# An antibody Fv against a RovC-like DNA-binding domain

The target is a bacterial protein containing a DNA-binding domain like that of RovC, a transcription factor of the type VI secretion system. The sequence used here may be only one domain of it.

Target sequence: MSLSGAPSKDTSLVSPSNSLPIKDVAPSEPHVTEYDREHITIYLRLLDAAEDKASWEEAAQIVLGIDPAREPERARRAHETHLARARWLSAKGYRDLLREG

The site lies mainly on two helical stretches of the target, Ile40 to Asp52 and Ala86 to Arg99, with a small contribution from the N-terminal loop. The binder is an Fv, numbered sequentially along each of VH and VL.

Starting design: VH: QITLKESGPTLVKPTQTLTLTCTFSGFSLSTDGVRVSWIRQPPGKALEWLASIRWFRGPANNPSLKSRLTVTKDTSKNQVVLTMTNMDPVDTATYYCARGLYFGGFVLDGIVWGQGTLVTVSS VL: DIQMTQSPSSLSTSVGDRVTITCRASQGIDEYLAWYQQKPGKAPKLLIYAADILESGVASRFSGSGSGTDFTFTISSLQPEDVATYFCQQSYGGPSTFGQGTKLEIK

Predicted starting complex, target first:
Amino acid sequence: MSLSGAPSKDTSLVSPSNSLPIKDVAPSEPHVTEYDREHITIYLRLLDAAEDKASWEEAAQIVLGIDPAREPERARRAHETHLARARWLSAKGYRDLLREG
Amino acid sequence: QITLKESGPTLVKPTQTLTLTCTFSGFSLSTDGVRVSWIRQPPGKALEWLASIRWFRGPANNPSLKSRLTVTKDTSKNQVVLTMTNMDPVDTATYYCARGLYFGGFVLDGIVWGQGTLVTVSS
Amino acid sequence: DIQMTQSPSSLSTSVGDRVTITCRASQGIDEYLAWYQQKPGKAPKLLIYAADILESGVASRFSGSGSGTDFTFTISSLQPEDVATYFCQQSYGGPSTFGQGTKLEIK
Repeated sequence: MSLSGAPSKDTSLVSPSNSLPIKDVAPSEPHVTEYDREHITIYLRLLDAAEDKASWEEAAQIVLGIDPAREPERARRAHETHLARARWLSAKGYRDLLREG
Repeated sequence: QITLKESGPTLVKPTQTLTLTCTFSGFSLSTDGVRVSWIRQPPGKALEWLASIRWFRGPANNPSLKSRLTVTKDTSKNQVVLTMTNMDPVDTATYYCARGLYFGGFVLDGIVWGQGTLVTVSS
Repeated sequence: DIQMTQSPSSLSTSVGDRVTITCRASQGIDEYLAWYQQKPGKAPKLLIYAADILESGVASRFSGSGSGTDFTFTISSLQPEDVATYFCQQSYGGPSTFGQGTKLEIK
């Protein structure tokens, strides 16, 4: 609901070209992984959702495509680990992303 | 390859509105992490950031220019448009558009620059 | 706004000399600093970003260092083609701001 200040069920914000399979737990390596490079869109959208103060339920459903009503533990874990990874990438991993595109 | 080009009038009278178009190729504004910025340089002076725009958010404008700036995009034409109201001779400058990157709080505005266009504000 | 103070404002030196230019930020900006080269009548060219990362295709005689408030740009051995004005830019916070530039000439 609060993502981009817009409707709660609008899936037009999720690009099909960036819909590669999402792991239940994001990487925690101290370097940028291929999974990270393949999911840049997800990480950027999670950071935007957090800045807009979206709930983890909304972000998990709209950004990660995991229904928090049906799979609450999976949705929470995926959101929590991917948002933490996005923050690490923003603070530390961005240098690798810039070098390799 | 990535290219950007500024187009618009080169002479504007004081109080008039300036409209400049940045036409680019080799990338899409709809790519996450990409931003396009307008930056100007008065003759012999420092560069000044004016505004930036990205796909999922509205433009960020330099607060020193407040409501004088409007930035819009036309993703289908690969264009970004700068509108600047109430032009004054002090606004005489070379105006550039540039492609940059962002990721969370990290921003880099000037990875690839257009050639620039000199806009002179004079009676 | 974060002010970027560059020094010197101009510099004249000889081919082969080491050149050092500094930027000081009015507050901490982590490593969110870029260096640009601008030749007369041309657009700026990115040389260094994130304080110390060399842009692809840029000669290895260029380097940068620093974090926080004090940043240094170095040309290890000046070449004739390096005659230009050099600028720093912070992108940490507020409106992005540039240093006033250092005009580099050869004696």

All structures and outcomes here are computed rather than measured, with each effect drawn from a comparison of predicted interfaces. The starting Fv cannot be placed reliably on the target, and each design is made from the best design so far.

## The CDR loops of VH and VL

The first design combines VH Phe56Asp in CDR-H2 with VL Ile53Tyr in CDR-L2. According to the prediction, it binds the target worse than the starting design. One loop trades a ring for a negative charge while the other gains a ring, but without a trustworthy pose, no contact explains the loss. Both mutations are dropped.

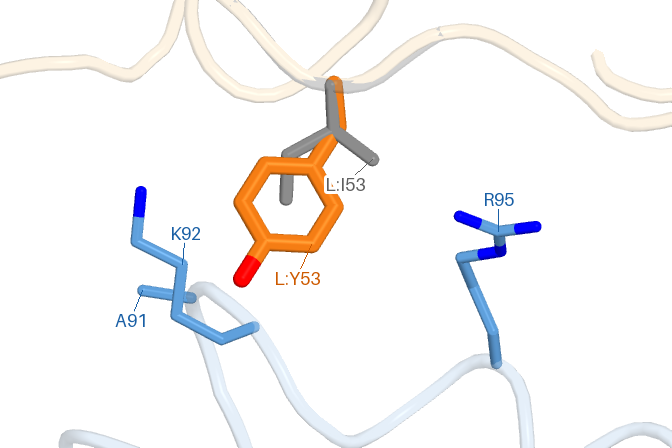
VL Ile53Tyr near target Ala91, Lys92 and Arg95, with the old binder laid onto the new pose, the old side chain gray, the new one orange and target residues blue. The close-ups each come from a single predicted structure, whose polar contacts are dashed; the text goes by what most predictions agree on, which may be fewer bonds.

In this binder, VH Arg57His with VL Asp52Trp is predicted to reduce binding. Each replaces a charged side chain with a ring, in CDR-H2 and CDR-L2 respectively. The placement stays uncertain, and the starting design stands.

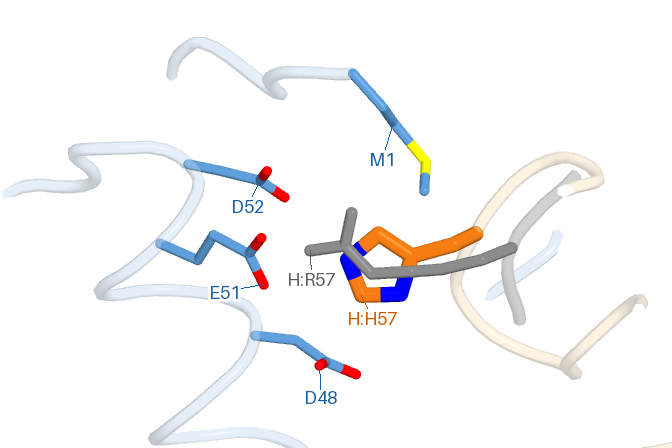
VH Arg57His, with target Met1, Asp48, Glu51 and Asp52.

With VH Asp32Glu and Arg57Gly on the binder, predicted affinity falls relative to the start. The acid in CDR-H1 grows by one carbon, and CDR-H2 exchanges a positive charge for backbone freedom. There are no dependable contacts to interpret, and neither mutation is kept.

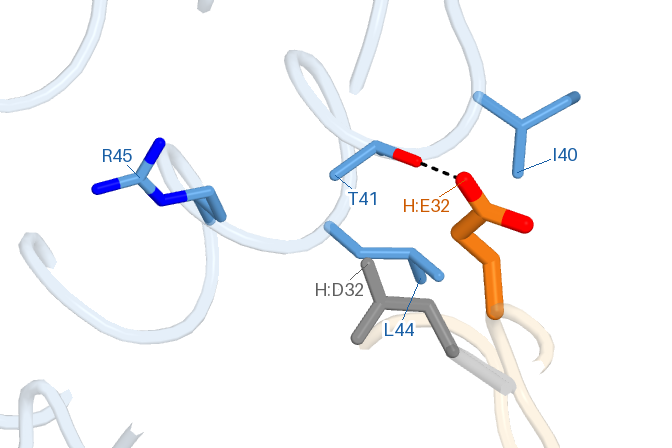
VH Asp32Glu beside target Ile40, Thr41, Leu44 and Arg45.

The VH Phe56Ala and Phe103Trp variant is predicted to bind worse than the start. It strips a ring from CDR-H2 and enlarges one in CDR-H3. The pose is too doubtful to say which matters, and both are set aside.

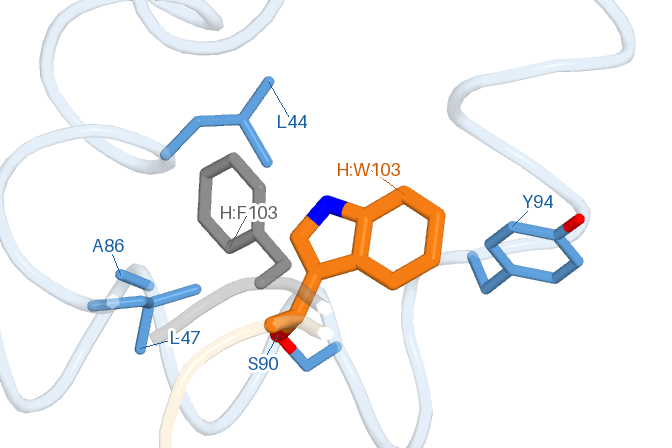
VH Phe103Trp among target Leu44, Leu47, Ala86, Ser90 and Tyr94, with the old binder laid onto the new pose.

Together, VH Asp32His and Tyr102Met reduce modelled binding. CDR-H1 loses a negative charge, and a flexible thioether replaces a ring and its hydroxyl in CDR-H3. The Fv finds no settled position, and the starting sequence is retained.

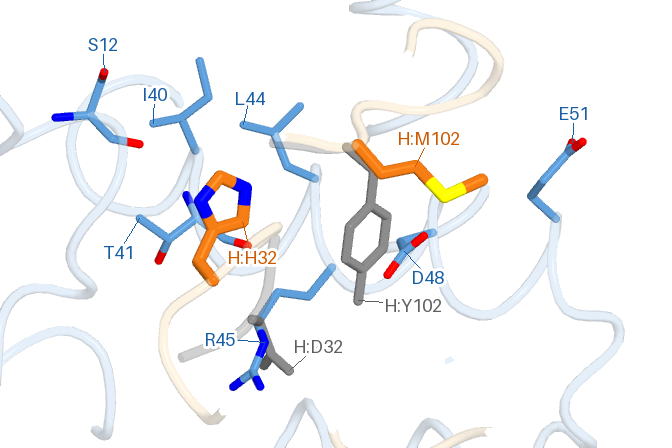
VH Asp32His and Tyr102Met near target Leu44, Arg45 and Asp48, with the old binder superposed on the new pose.

For VH Arg57Gly with Phe106Leu, computed affinity is lower than at the start. Leucine keeps this CDR-H3 position hydrophobic but gives up the flat aromatic face. The unreliable pose offers no explanation, and the pair is discarded.

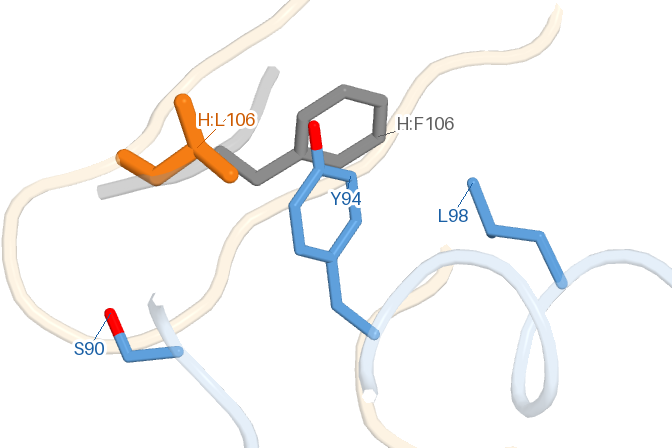
VH Phe106Leu, with target Ser90, Tyr94 and Leu98.

According to the prediction, the VH Phe56Asn and Arg57Gly variant binds worse than the start. Two large neighbours in CDR-H2 shrink at once, which could loosen the loop, though no firm contacts support that idea. Neither goes forward.

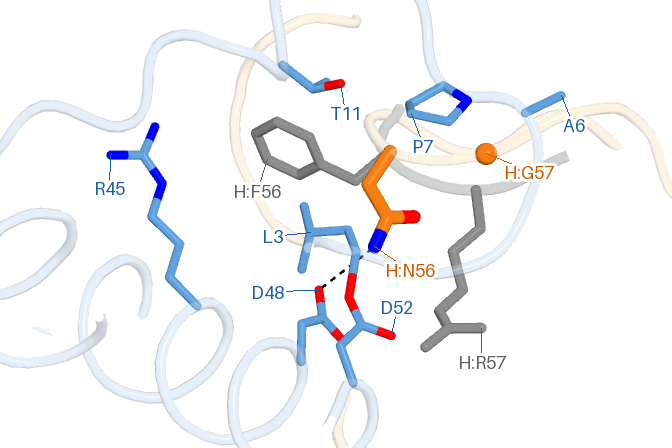
VH Phe56Asn and Arg57Gly, with target residues including Arg45, Asp48 and Asp52.

In this binder, VH Asp32Glu with Phe103Lys leaves predicted binding about the same, so the start remains the best design so far. Putting a charge in place of a CDR-H3 ring is a drastic change, but a tie between two uncertain poses says little about what the position tolerates.

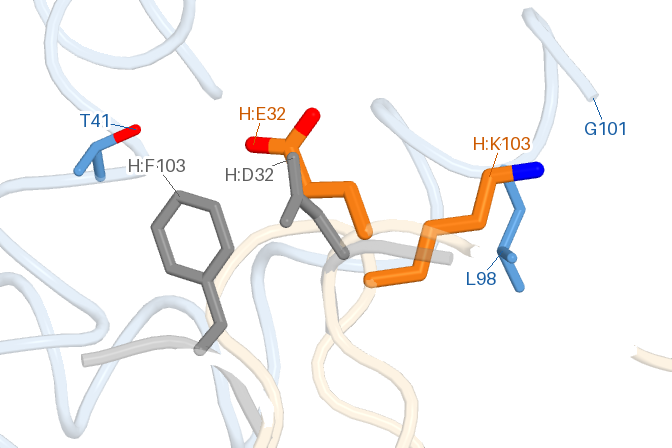
VH Phe103Lys and Asp32Glu with target Thr41, Leu98 and Gly101, the old binder laid onto the new pose.

With VH Arg57Gly and Phe106His, expected affinity drops below that of the start, and the pair is rejected. Histidine offers CDR-H3 a smaller, more polar ring, and the pose is again unresolved. VH Arg57Gly has accompanied several losses, but always with a second mutation, so its own share is unknown.

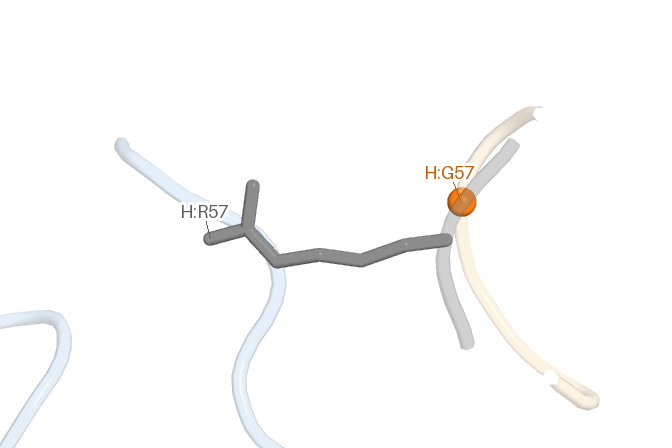
VH Arg57Gly, with the old binder laid onto the new pose and no target residue close enough to draw.

The VH Asp32Met and Arg57Glu variant is computed to bind worse than the start. It removes a charge from CDR-H1 and reverses one in CDR-H2. No credible pose connects either change to the loss, and both are dropped.

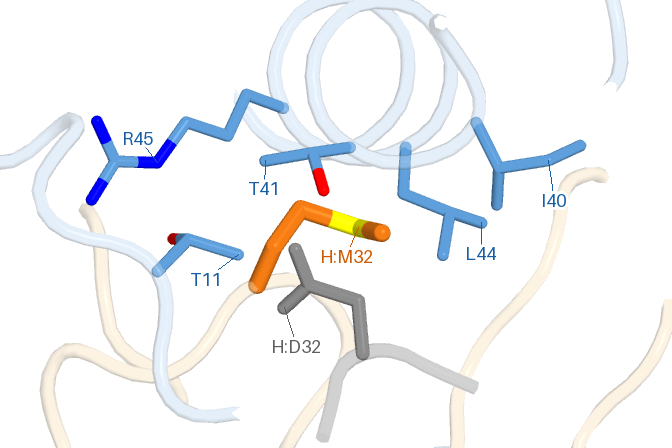
VH Asp32Met near target Thr11, Ile40, Thr41, Leu44 and Arg45.

In this binder, VL Tyr32Arg with Ile53Phe boosts predicted binding greatly. This becomes the best design so far, and the Fv now has a defined pose. In CDR-L1, VL Arg32 lies against target Tyr94 and hydrogen-bonds to it and to the backbone of target Ser90. In CDR-L2, VL Phe53 rests on target Arg95, Leu98 and Arg99.

The chemistry is plausible: arginine's flat guanidinium can lie against a ring while donating hydrogen bonds, and phenylalanine can cover a leucine and the aliphatic stems of neighbouring arginines. The mutations arrive together, so the credit belongs to the pair.

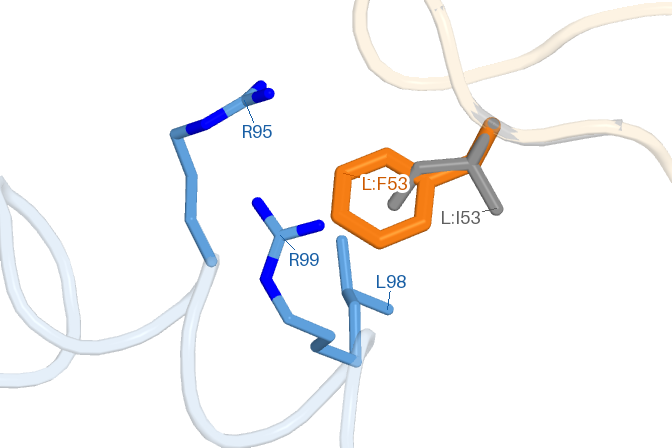
VL Ile53Phe with target Arg95, Leu98 and Arg99, the old binder laid onto the new pose.

## Around target Asp48, Ser90 and Tyr94

With VH Phe56Asn and Gly105Leu added, predicted affinity roughly matches the best design so far. VH Phe56 only grazes target Asp48 and Asp52, whereas asparagine hydrogen-bonds to Asp48. VH residue 105 bonds to target Ser90 through its backbone, which leucine does too, and VL Arg32 gains a bond to the backbone of target Ala91. The added bonds bring no clear benefit, and neither mutation is kept.

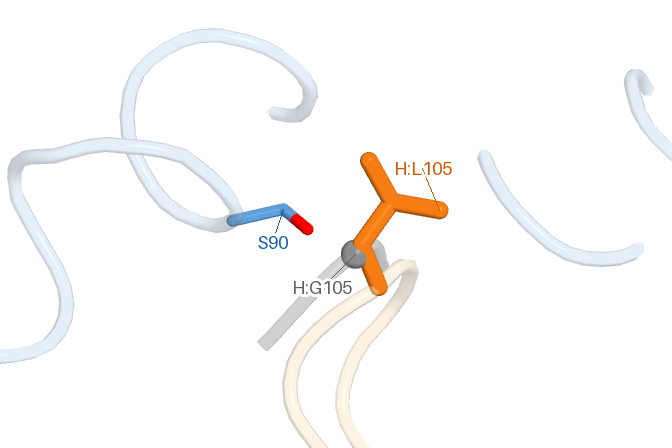
VH Gly105Leu beside target Ser90.

According to the prediction, the VH Phe56Asn and VL Arg32Lys variant binds worse than the best design so far, which stays in place. Lysine keeps the charge but loses arginine's hydrogen bonds to target Ser90 and Tyr94, and merely brushes Ala91 and Tyr94. Around target Asp48, VH Asn56 makes its hydrogen bond, VH Arg57 gains a salt bridge and a bond to the backbone, and VH Tyr102 loses its hydrogen bond. Because VH Phe56Asn is tolerated in the preceding design, the lysine is the likelier cause, suggesting that charge alone cannot replace the guanidinium.

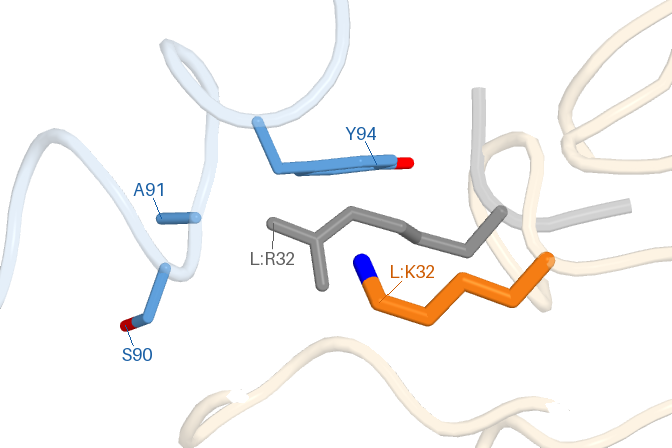
VL Arg32Lys, with target Ser90, Ala91 and Tyr94.

In CDR-H3, VH Gly105Leu with Phe106Ile reduces modelled binding and is not retained. Isoleucine still meets target Tyr94, but the pose shifts, and VH Leu105 loses the backbone bond to target Ser90 and only skims Glu51. VH Arg57 lets go of target Glu51, and VH Tyr102 loses its bond to target Asp48. New salt bridges, from VH Arg35 to target Asp48 and Glu51 and from VH Arg54 to target Asp52, apparently do not compensate. Since the leucine is tolerated beside VH Phe106, the branched isoleucine, or the combination, may seat the loop less well.

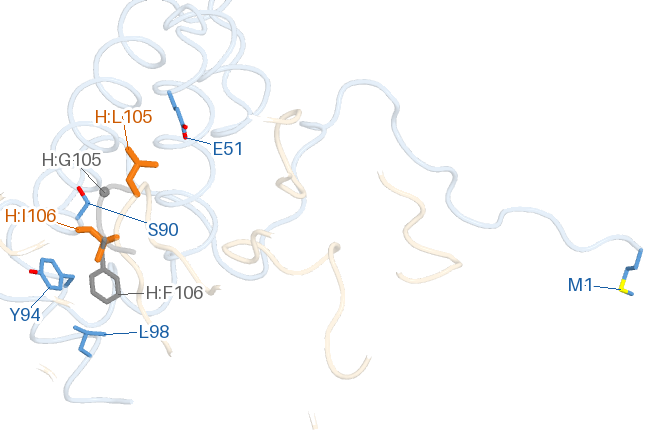
VH Phe106Ile and Gly105Leu, with target residues including Glu51, Ser90, Tyr94 and Leu98.

## CDR-H1, CDR-H2 and the target helix from Ile40 to Asp52

With VH Trp55Tyr and Arg57Thr on the binder, predicted affinity rises, and this becomes the best design so far. Neither ring at VH position 55 touches the target consistently. VH Thr57 gives up arginine's salt bridge to target Glu51 but still sits against that residue, and the pose shifts, with VH Asp32 now leaning on target Leu44. Smaller side chains may let the Fv settle better against this helix. Size alone is not a sufficient explanation, however, since the earlier designs with glycine, histidine or glutamate at VH position 57 all lose ground, and the tyrosine's contribution cannot be separated.

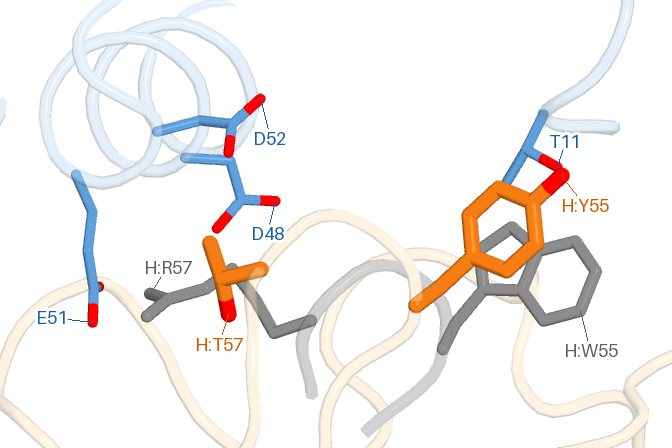
VH Arg57Thr and Trp55Tyr, with target Thr11, Asp48, Glu51 and Asp52.

The VH Ser30Gln and Gly105Leu variant is predicted to bind much like the best design so far, and is not adopted. Neither serine nor glutamine at VH position 30 makes a lasting contact. VH Leu105 turns glycine's faint contact with target Ser90 into a hydrogen bond from its own backbone, while VH Asp32 slips off target Leu44. These small changes may simply cancel.

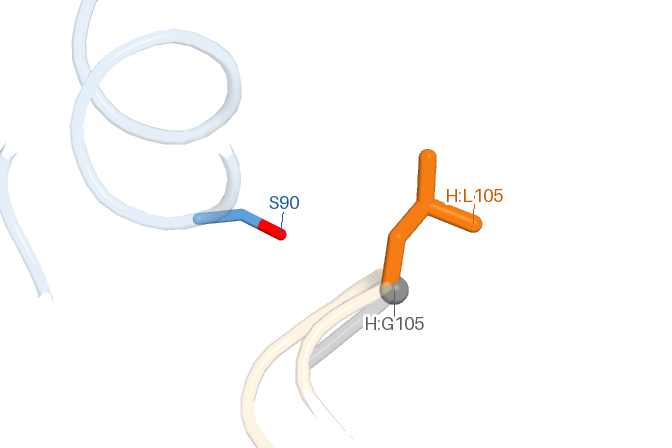
VH Gly105Leu next to target Ser90.

In this binder, VH Asp32Pro with VL Phe53Ile sharply reduces predicted binding, and both are discarded. Proline touches target Val14 and Leu44 but cannot replace aspartate's salt bridge to Arg45. Isoleucine, the original VL residue, still reaches target Leu98 and Arg99 but no longer covers Arg95. VH Tyr102 also comes off target Leu44, although VH Phe106 gains contact with target Leu98 and VL Asp52 forms a salt bridge to target Arg99. Contacts are lost on both helices, and either mutation could account for much of the drop.

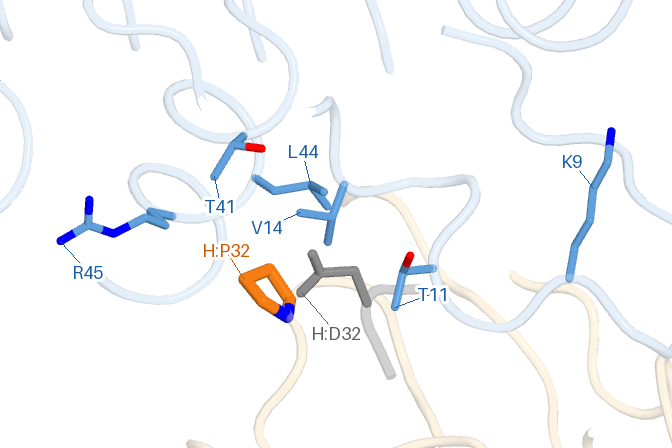
VH Asp32Pro, with target residues including Val14, Leu44 and Arg45.

## CDR-H3 and the target's N-terminus

With VH Phe106Met and VL Ser56Gly, computed affinity falls below that of the best design so far, and neither is kept. Methionine stays against target Tyr94 and bonds through its backbone to Ser90, but loses the ring's contact with Leu3. VL Arg32 also loses its hydrogen bond to target Tyr94. VL Gly56 makes a backbone-to-backbone bond with target Met1, where serine has no stable contact. Nearby, VH Ile111 meets target Leu3 and Ser4, and VH Val112 meets Ser4. Contacts with a probably mobile terminus may be poor compensation for disturbing the arrangement around target Tyr94.

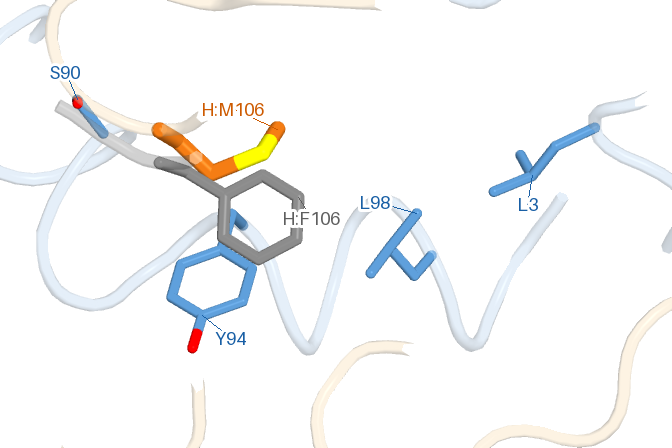
VH Phe106Met, with target Leu3, Ser90, Tyr94 and Leu98.

## The whole interface

The best design overall carries VL Tyr32Arg and Ile53Phe together with VH Trp55Tyr and Arg57Thr. It is predicted to bind far better than the start, and its interface is modelled with confidence.

Final design: VH: QITLKESGPTLVKPTQTLTLTCTFSGFSLSTDGVRVSWIRQPPGKALEWLASIRYFTGPANNPSLKSRLTVTKDTSKNQVVLTMTNMDPVDTATYYCARGLYFGGFVLDGIVWGQGTLVTVSS VL: DIQMTQSPSSLSTSVGDRVTITCRASQGIDERLAWYQQKPGKAPKLLIYAADFLESGVASRFSGSGSGTDFTFTISSLQPEDVATYFCQQSYGGPSTFGQGTKLEIK

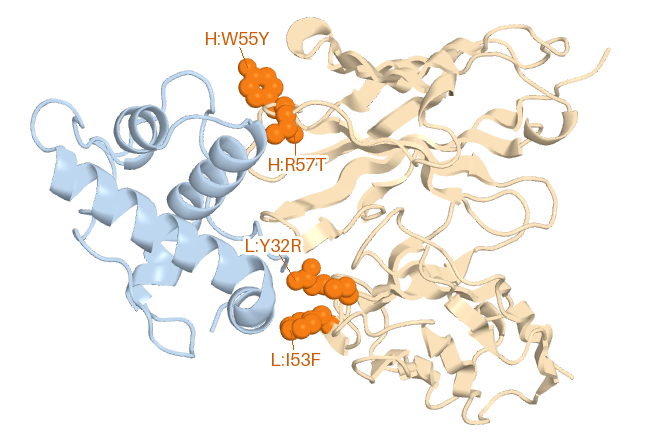
The final complex, with the target pale blue, the binder pale orange and side chains that differ from the start as orange spheres.

On the target helix bearing Tyr94, the predictions favor arginine at VL position 32 together with phenylalanine at VL position 53. The arginine bonds to target Tyr94 and the backbones of Ser90 and Ala91, while the ring covers Arg95, Leu98 and Arg99. Around them, VL Glu31 hydrogen-bonds to target Tyr94, VL Tyr49 rests on target Leu98, and both VL Asp52 and the backbone of VL Ala50 engage target Arg95.

In CDR-H3, they favor keeping the aromatic residues. VH Phe103 spans both helices, touching target Ile40, Tyr43, Leu44, Leu47, Leu89 and Ser90. VH Tyr102 lies on target Leu44 and bonds to Asp48, and VH Phe106 meets target Leu3 and Tyr94. Along the helix bearing Leu44, the favored design has complementary charges, with VH Asp32 facing target Arg45 and VH Arg54 facing target Glu51. It also has the compact VH Thr57 against that glutamate, accompanied by VH Tyr55.

The predictions argue against lysine at VL position 32, against replacing VH Phe106 with an aliphatic residue or histidine, and against giving up VH Asp32 and VL Phe53 together. Each preference is inferred from paired mutations. Extra hydrogen bonds or salt bridges do not reliably improve predicted binding, and the favored design is the one that combines aromatic packing with well-placed polar contacts on both helices.